A binder for this site on a DUF3194 domain-containing protein from unclassified Candidatus Bathyarchaeota must cover a helix and neighbouring strands where acidic side chains lie among nonpolar ones. The chemical problem is to bury the nonpolar surface without leaving carboxylates stripped of both water and partners.

Target sequence: MKVSEREYSKLNRSPTEQELETVCASAEDAARNIIFKKFDPKQITDLDITIEAYGDKPLTLIVDISICPRNSNSDLTKLIDVACNEALRAADMKMKELKIA

Starting antibody Fv: VH: EVQLVESGGSVVQPGRALRLSCAASGIKVFAVKMYWVRQAPGKGLEWLGYIKNFGGTTYYADSVKGRFTISRDNSKNTLYLQMNSLRIEDTAVYYCAKLRPLEIYGGYVIGVWGQGTTVTVSS VL: QSVLTQPRSVSGSPGQSVTISCTGTSSDIGGFDYVSWYQQHPGKAPKFMIYDVSKRPSGVPDRFSGSKSGNTASLIISGLQAEDEADYYCSSLAGAKYYVFGGGTQLTVL

Binder residues carry H: (heavy chain) or L: (light chain), target residues have no prefix, and numbering is sequential along each chain. All structures and effects on binding are computational predictions, not measurements. Each candidate derives from the best design so far and is compared with it; only improvements are carried forward.

## L:F32Y

With L:F32Y, predicted association with the target seems to hold. This CDR-L1 ring only grazes I67, and tyrosine additionally brushes C68, with no hydrogen bond to the target from its hydroxyl.

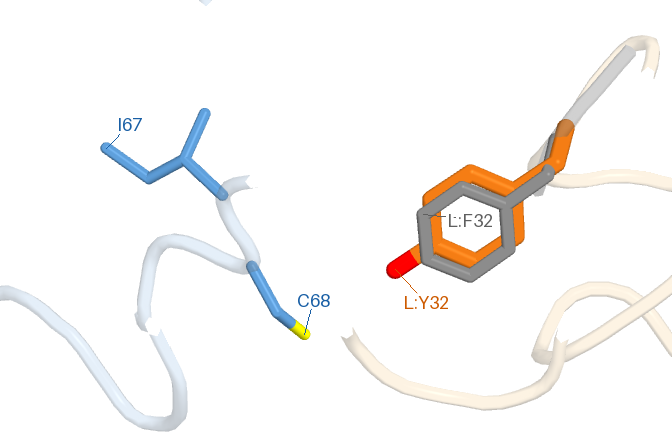
L:F32Y near I67 and C68, with the old side chain gray, the new one orange and target residues blue. Only one of the repeated predictions is pictured each time, with dashes for its possible hydrogen bonds; the text counts only contacts that most of the models share.

## H:F54L and L:A96S

The H:F54L and L:A96S variant is predicted to be a weaker binder. In CDR-H2, leucine trades the ring's contact with helix residue L20 for A25 and E28. In CDR-L3, serine adds hydrogen bonds to D46 and the L47 backbone but stops packing against L47. The polar gains may not repay the lost nonpolar contact.

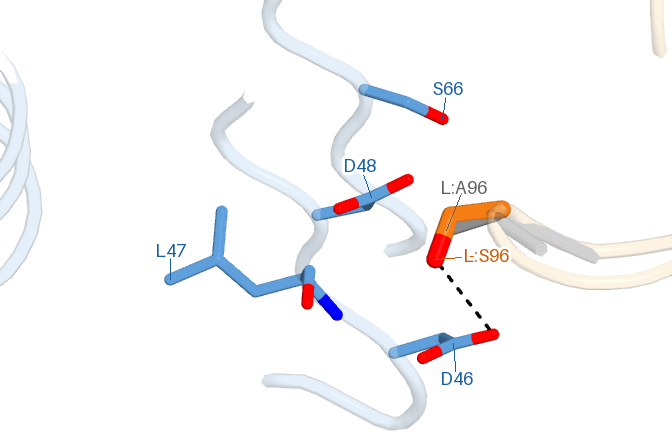
L:A96S with D46, L47, D48 and S66.

## H:Y105W

H:Y105W strengthens the modelled interaction and is carried forward. This CDR-H3 residue lies against E5, Y54, T60 and I62 both before and after, so the larger indole probably covers the same patch more fully.

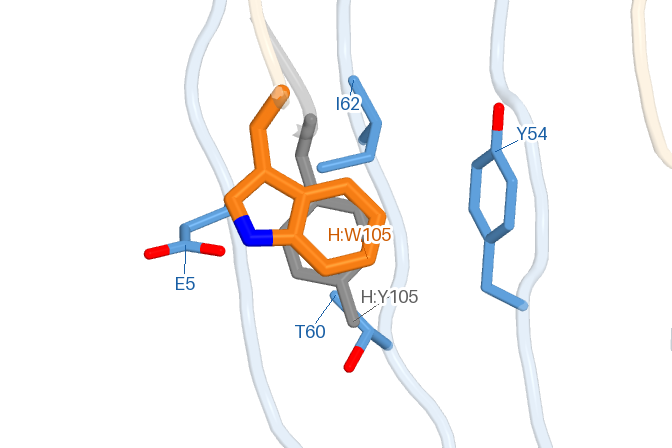
H:Y105W with E5, Y54, T60 and I62.

## H:L99S

In a word, the prediction for H:L99S is worse. Leucine scarcely reaches Y54, and serine scarcely reaches E52. These contacts do not explain the decline; leucine may instead support the shape of CDR-H3.

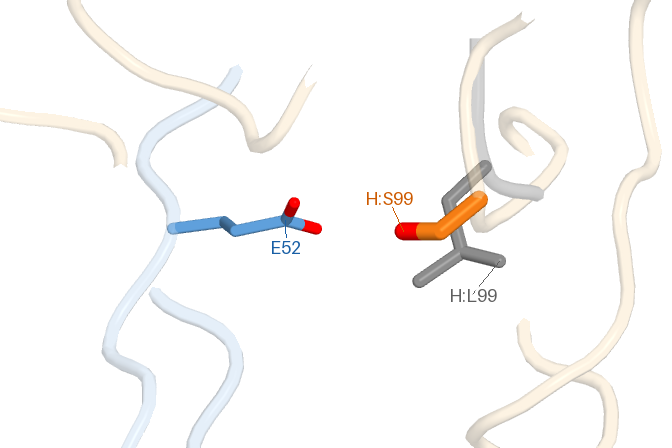
H:L99S near E52.

## H:A31I and L:L93Y

H:A31I with L:L93Y sends predicted binding far down. In CDR-H1, alanine rests on A53 and shares a backbone hydrogen bond with it; isoleucine loses both, perhaps because its branched side chain crowds the strand. L:Y93 loses leucine's slight contact with S66, and H:N74 releases E17. Either replacement could be responsible.

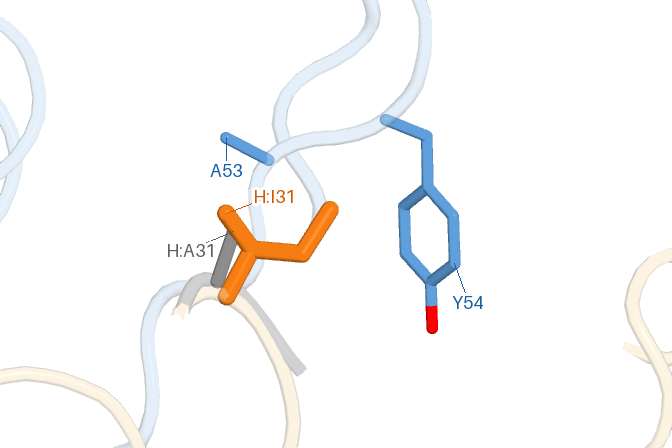
H:A31I with A53 and Y54.

## H:R100Y and L:D33L

Carrying H:R100Y and L:D33L, the binder is expected to attach about as firmly. Tyrosine forfeits arginine's salt bridges to E52 and D64. However, H:K98 takes up E52 and L:L33 newly reaches M1, which may compensate.

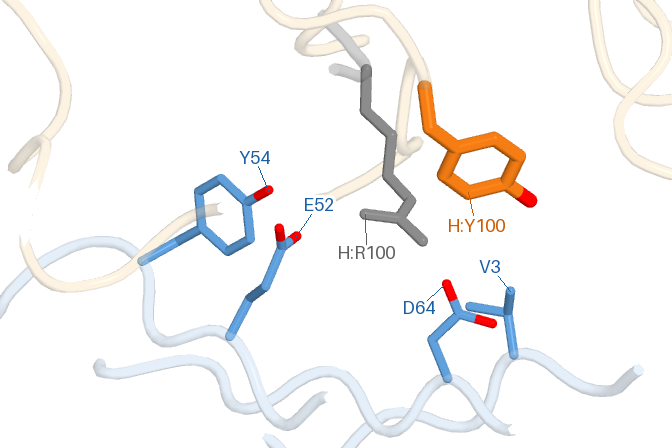
H:R100Y with V3, E52, Y54 and D64.

## H:Y108A

With H:Y108A, modelled association seems unchanged. Alanine gives up the tyrosine's packing and hydrogen bond with D64, while L:Y34 gains a bond to the M1 backbone. The D64 contact appears dispensable, possibly because water serves that carboxylate nearly as well.

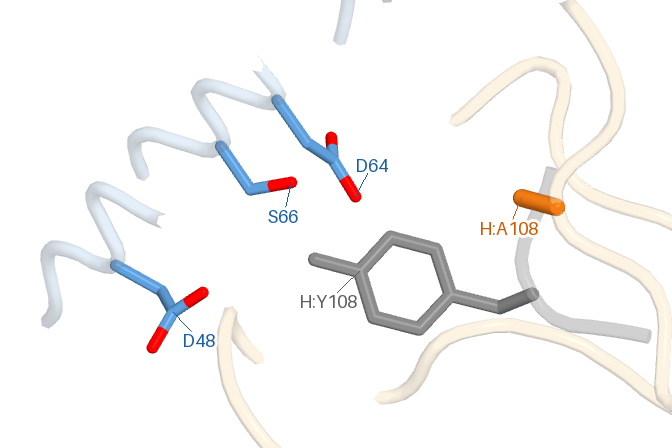
H:Y108A with D48, D64 and S66.

## H:G106A and L:G31P

The H:G106A and L:G31P variant is a roughly equivalent binder in prediction. H:A106 skims V3 just as glycine does, and L:P31 loses a faint contact with M1. Both marginal positions seem to tolerate a less flexible residue.

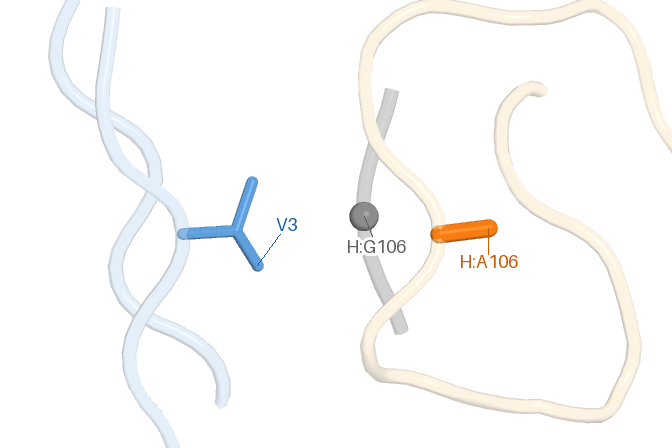
H:G106A near V3.

## L:A96Y

L:A96Y weakens the predicted interaction. Tyrosine keeps the backbone bond to D46 and reaches M1, I67 and C68, but leaves L47 and D48. The H:Y50 bond to D48, the H:K52 salt bridge to E28 and the L:K97 bond to the L47 backbone all disappear, suggesting that the bulky ring displaces the binder.

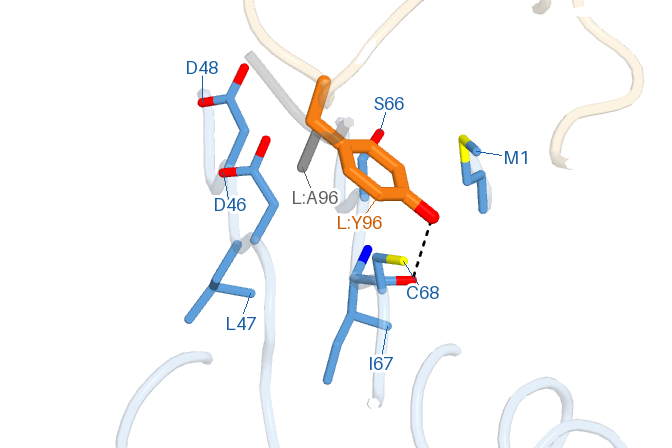
L:A96Y with M1, D46, L47, D48, S66, I67 and C68.

## H:V32W and H:Y108D

For H:V32W with H:Y108D, the computed verdict is much worse. Tryptophan extends valine's contact with Y54 to E52 and I62, yet the hydrogen bonds from H:A31 to A53 and H:K98 to Y54 break, plausibly through crowding. Aspartate loses the D64 contact. Since alanine tolerates that loss, the likelier causes are the indole's bulk or added negative charge facing an acidic surface.

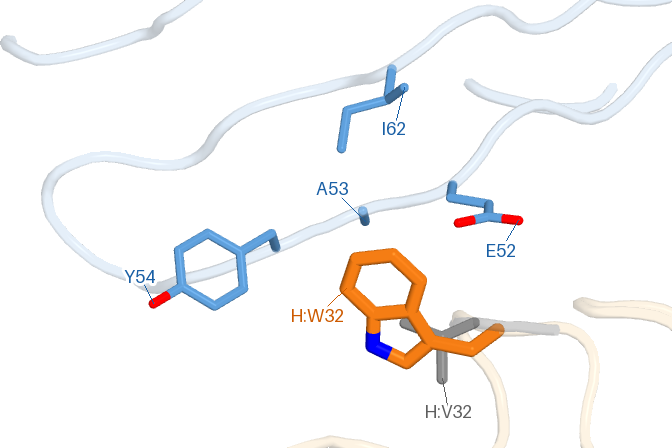
H:V32W with E52, A53, Y54 and I62.

## H:A31R and H:F54S

H:A31R with H:F54S brings predicted binding down. Arginine preserves the A53 backbone bond and adds a salt bridge to D56, so this position can accommodate a long side chain. Serine hydrogen-bonds to E28 but abandons packing on L20, E21 and C24. The uncovered helix is a plausible, though unisolated, cause.

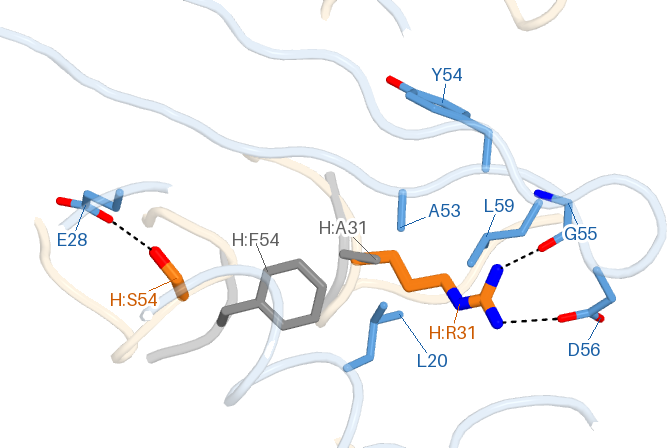
H:A31R and H:F54S with L20, E28, A53, Y54 and D56.

## H:V32F and L:A96R

Carrying H:V32F and L:A96R, the binder is expected to attach far less firmly. The complex cannot be modelled reliably, so new contacts are unknown. Both replacements enlarge small residues, lying against Y54 and the D46 strand respectively, which again suggests crowding.

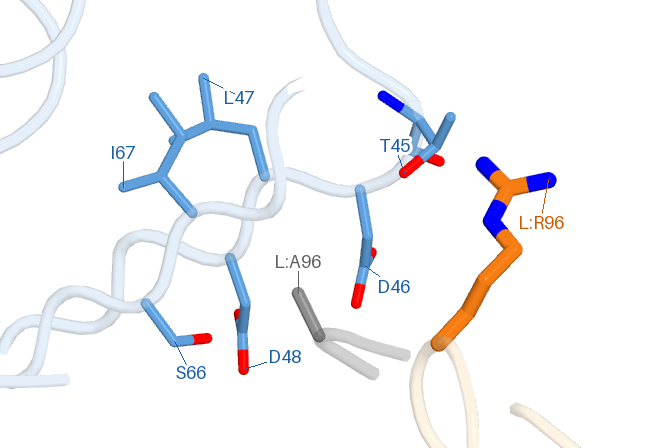
L:A96R near D46, L47, D48 and S66, in an uncertain model.

## H:F54G and H:W105V

With H:F54G and H:W105V, predicted association deteriorates sharply. Glycine loses the ring's hold on the helix, and valine retains only E5, leaving Y54, T60 and I62. Removing nonpolar cover from both patches probably explains the size of the loss.

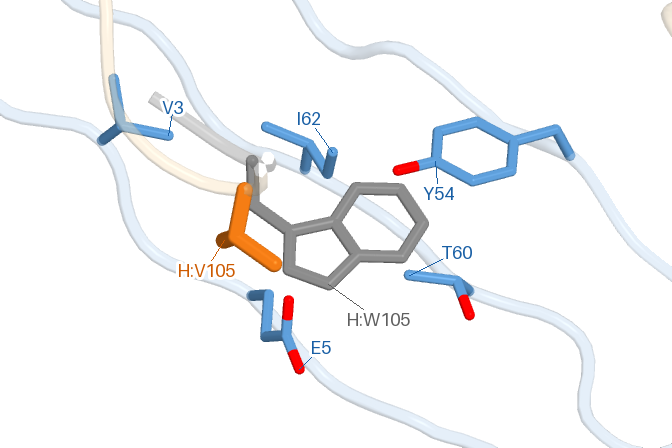
H:W105V with E5, Y54, T60 and I62.

## H:Y50H and H:N53D

The H:Y50H and H:N53D variant is modelled as a comparable binder. Histidine loses tyrosine's hydrogen bond to D48, which H:Y108 now engages. Aspartate keeps asparagine's bond to the I51 backbone and lies along T50 to E52, perhaps explaining why its charge is tolerated.

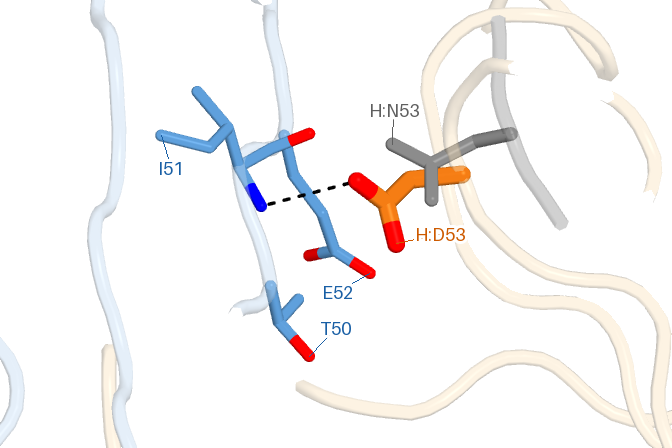
H:N53D with T50, I51 and E52.

## H:F30Y and H:W105Y

H:F30Y with H:W105Y leaves the predicted interaction essentially alone. H:Y30 keeps E17 but loses L20, and H:Y105 keeps E5 and I62 but loses Y54 and T60. The contacts do not explain why undoing the earlier gain has no clear cost; tryptophan's advantage may depend on context.

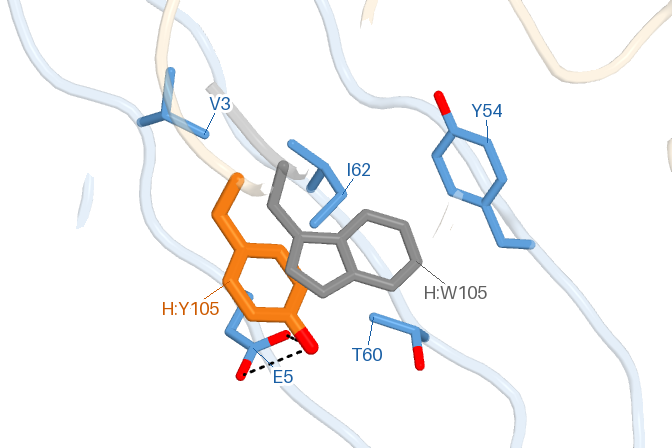
H:W105Y with E5, Y54, T60 and I62.

## H:F54P and L:F32Y

For H:F54P with L:F32Y, the computed verdict is better, and both are carried forward. Proline leaves L20 and E21 to sit against C24, A25, E28 and I51, bridging helix and strand. Its compact ring may fit there while stiffening the loop, as leucine, serine and glycine would not. L:Y32 touches M1 just as phenylalanine does and was neutral alone in the starting design, so proline is the likelier contributor.

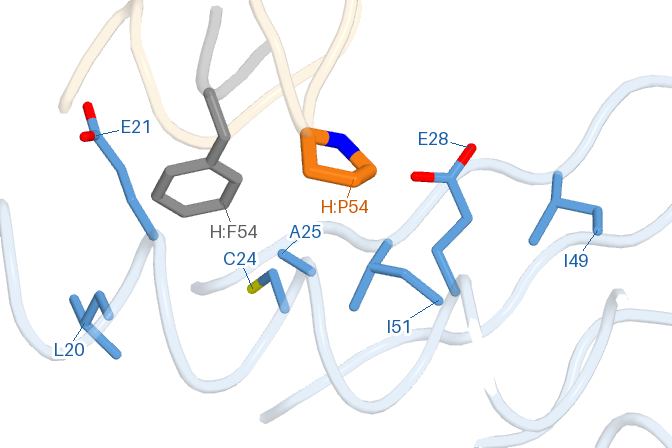
H:F54P with L20, E21, C24, A25, E28 and I51.

## H:K52R

H:K52R leaves predicted binding flat. Arginine retains lysine's contacts with D48, T50 and the I49 backbone. It adds a salt bridge to E28 but also approaches R32, so attraction and repulsion may cancel.

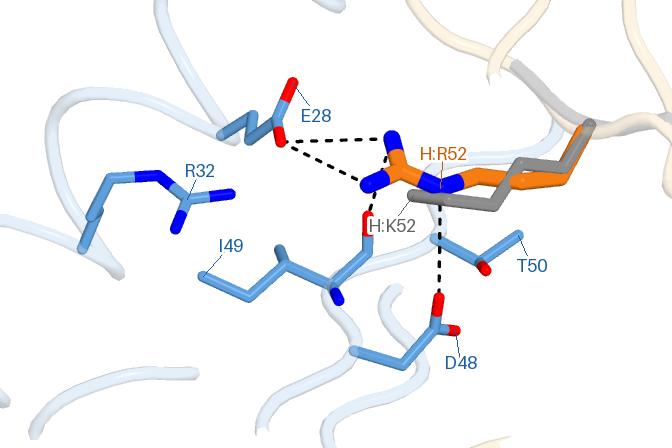
H:K52R with E28, R32, D48, I49 and T50.

## H:G55R and L:Y34I

Carrying H:G55R and L:Y34I, the binder is expected to attach more firmly, and both are kept. Where glycine has no stable contact, arginine rests on A25, forms salt bridges with E28 and D29, and hydrogen-bonds to E21 through its backbone. L:I34 simply preserves contact with M1. Charge pairing with the acidic helix is the probable source of the gain, although the replacements are not tested separately.

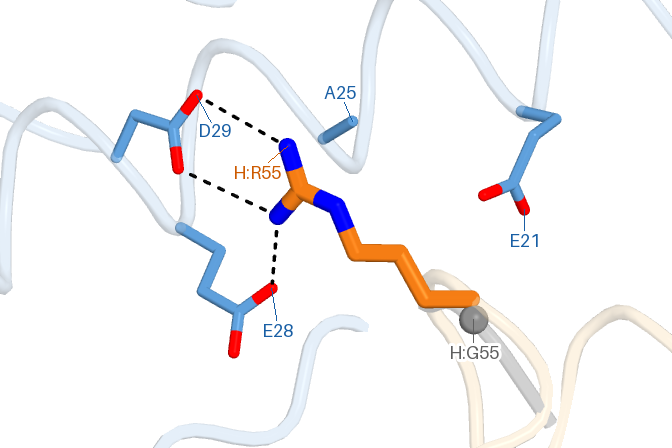
H:G55R with E21, A25, E28 and D29.

## What the predictions favor

The best design overall combines H:F54P, H:G55R, H:Y105W, L:F32Y and L:Y34I. It is predicted to bind far better than the start, through a confidently modelled interface.

Final sequence: VH: EVQLVESGGSVVQPGRALRLSCAASGIKVFAVKMYWVRQAPGKGLEWLGYIKNPRGTTYYADSVKGRFTISRDNSKNTLYLQMNSLRIEDTAVYYCAKLRPLEIWGGYVIGVWGQGTTVTVSS VL: QSVLTQPRSVSGSPGQSVTISCTGTSSDIGGYDIVSWYQQHPGKAPKFMIYDVSKRPSGVPDRFSGSKSGNTASLIISGLQAEDEADYYCSSLAGAKYYVFGGGTQLTVL

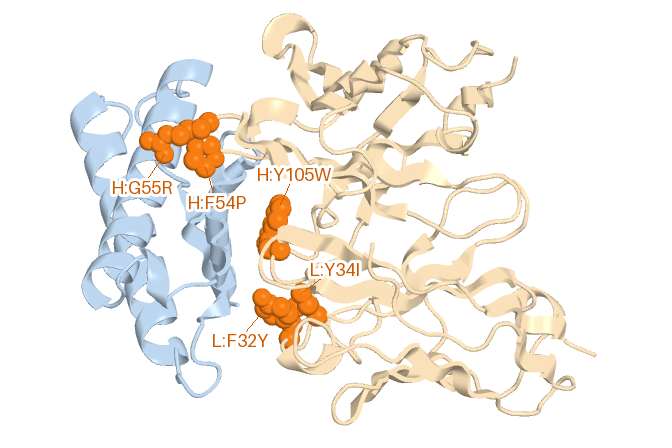
The final complex, with the target pale blue, the binder pale orange and side chains that differ from the start as orange spheres.

The predictions favor nonpolar cover on two patches: an aromatic residue at H:105, preferably tryptophan, over Y54 and I62, and proline at H:54 between the helix and I51. Beside the proline, they favor arginine at H:55, facing E28 and D29. Strand hydrogen bonds from H:A31, H:N53 and L:A96 appear to locate the binder, while H:K33, H:K52 and L:K97 pair with D48 and D46. The contacts of H:R100 and H:Y108 with D64 seem more negotiable.

The predictions argue for keeping H:V32 and L:A96 small and retaining leucine at H:99. Although the evidence often comes from paired replacements, they also argue against isoleucine at H:31, glycine or serine at H:54, valine at H:105, and any added bulk that wins new contacts at the expense of existing hydrogen bonds along the strands.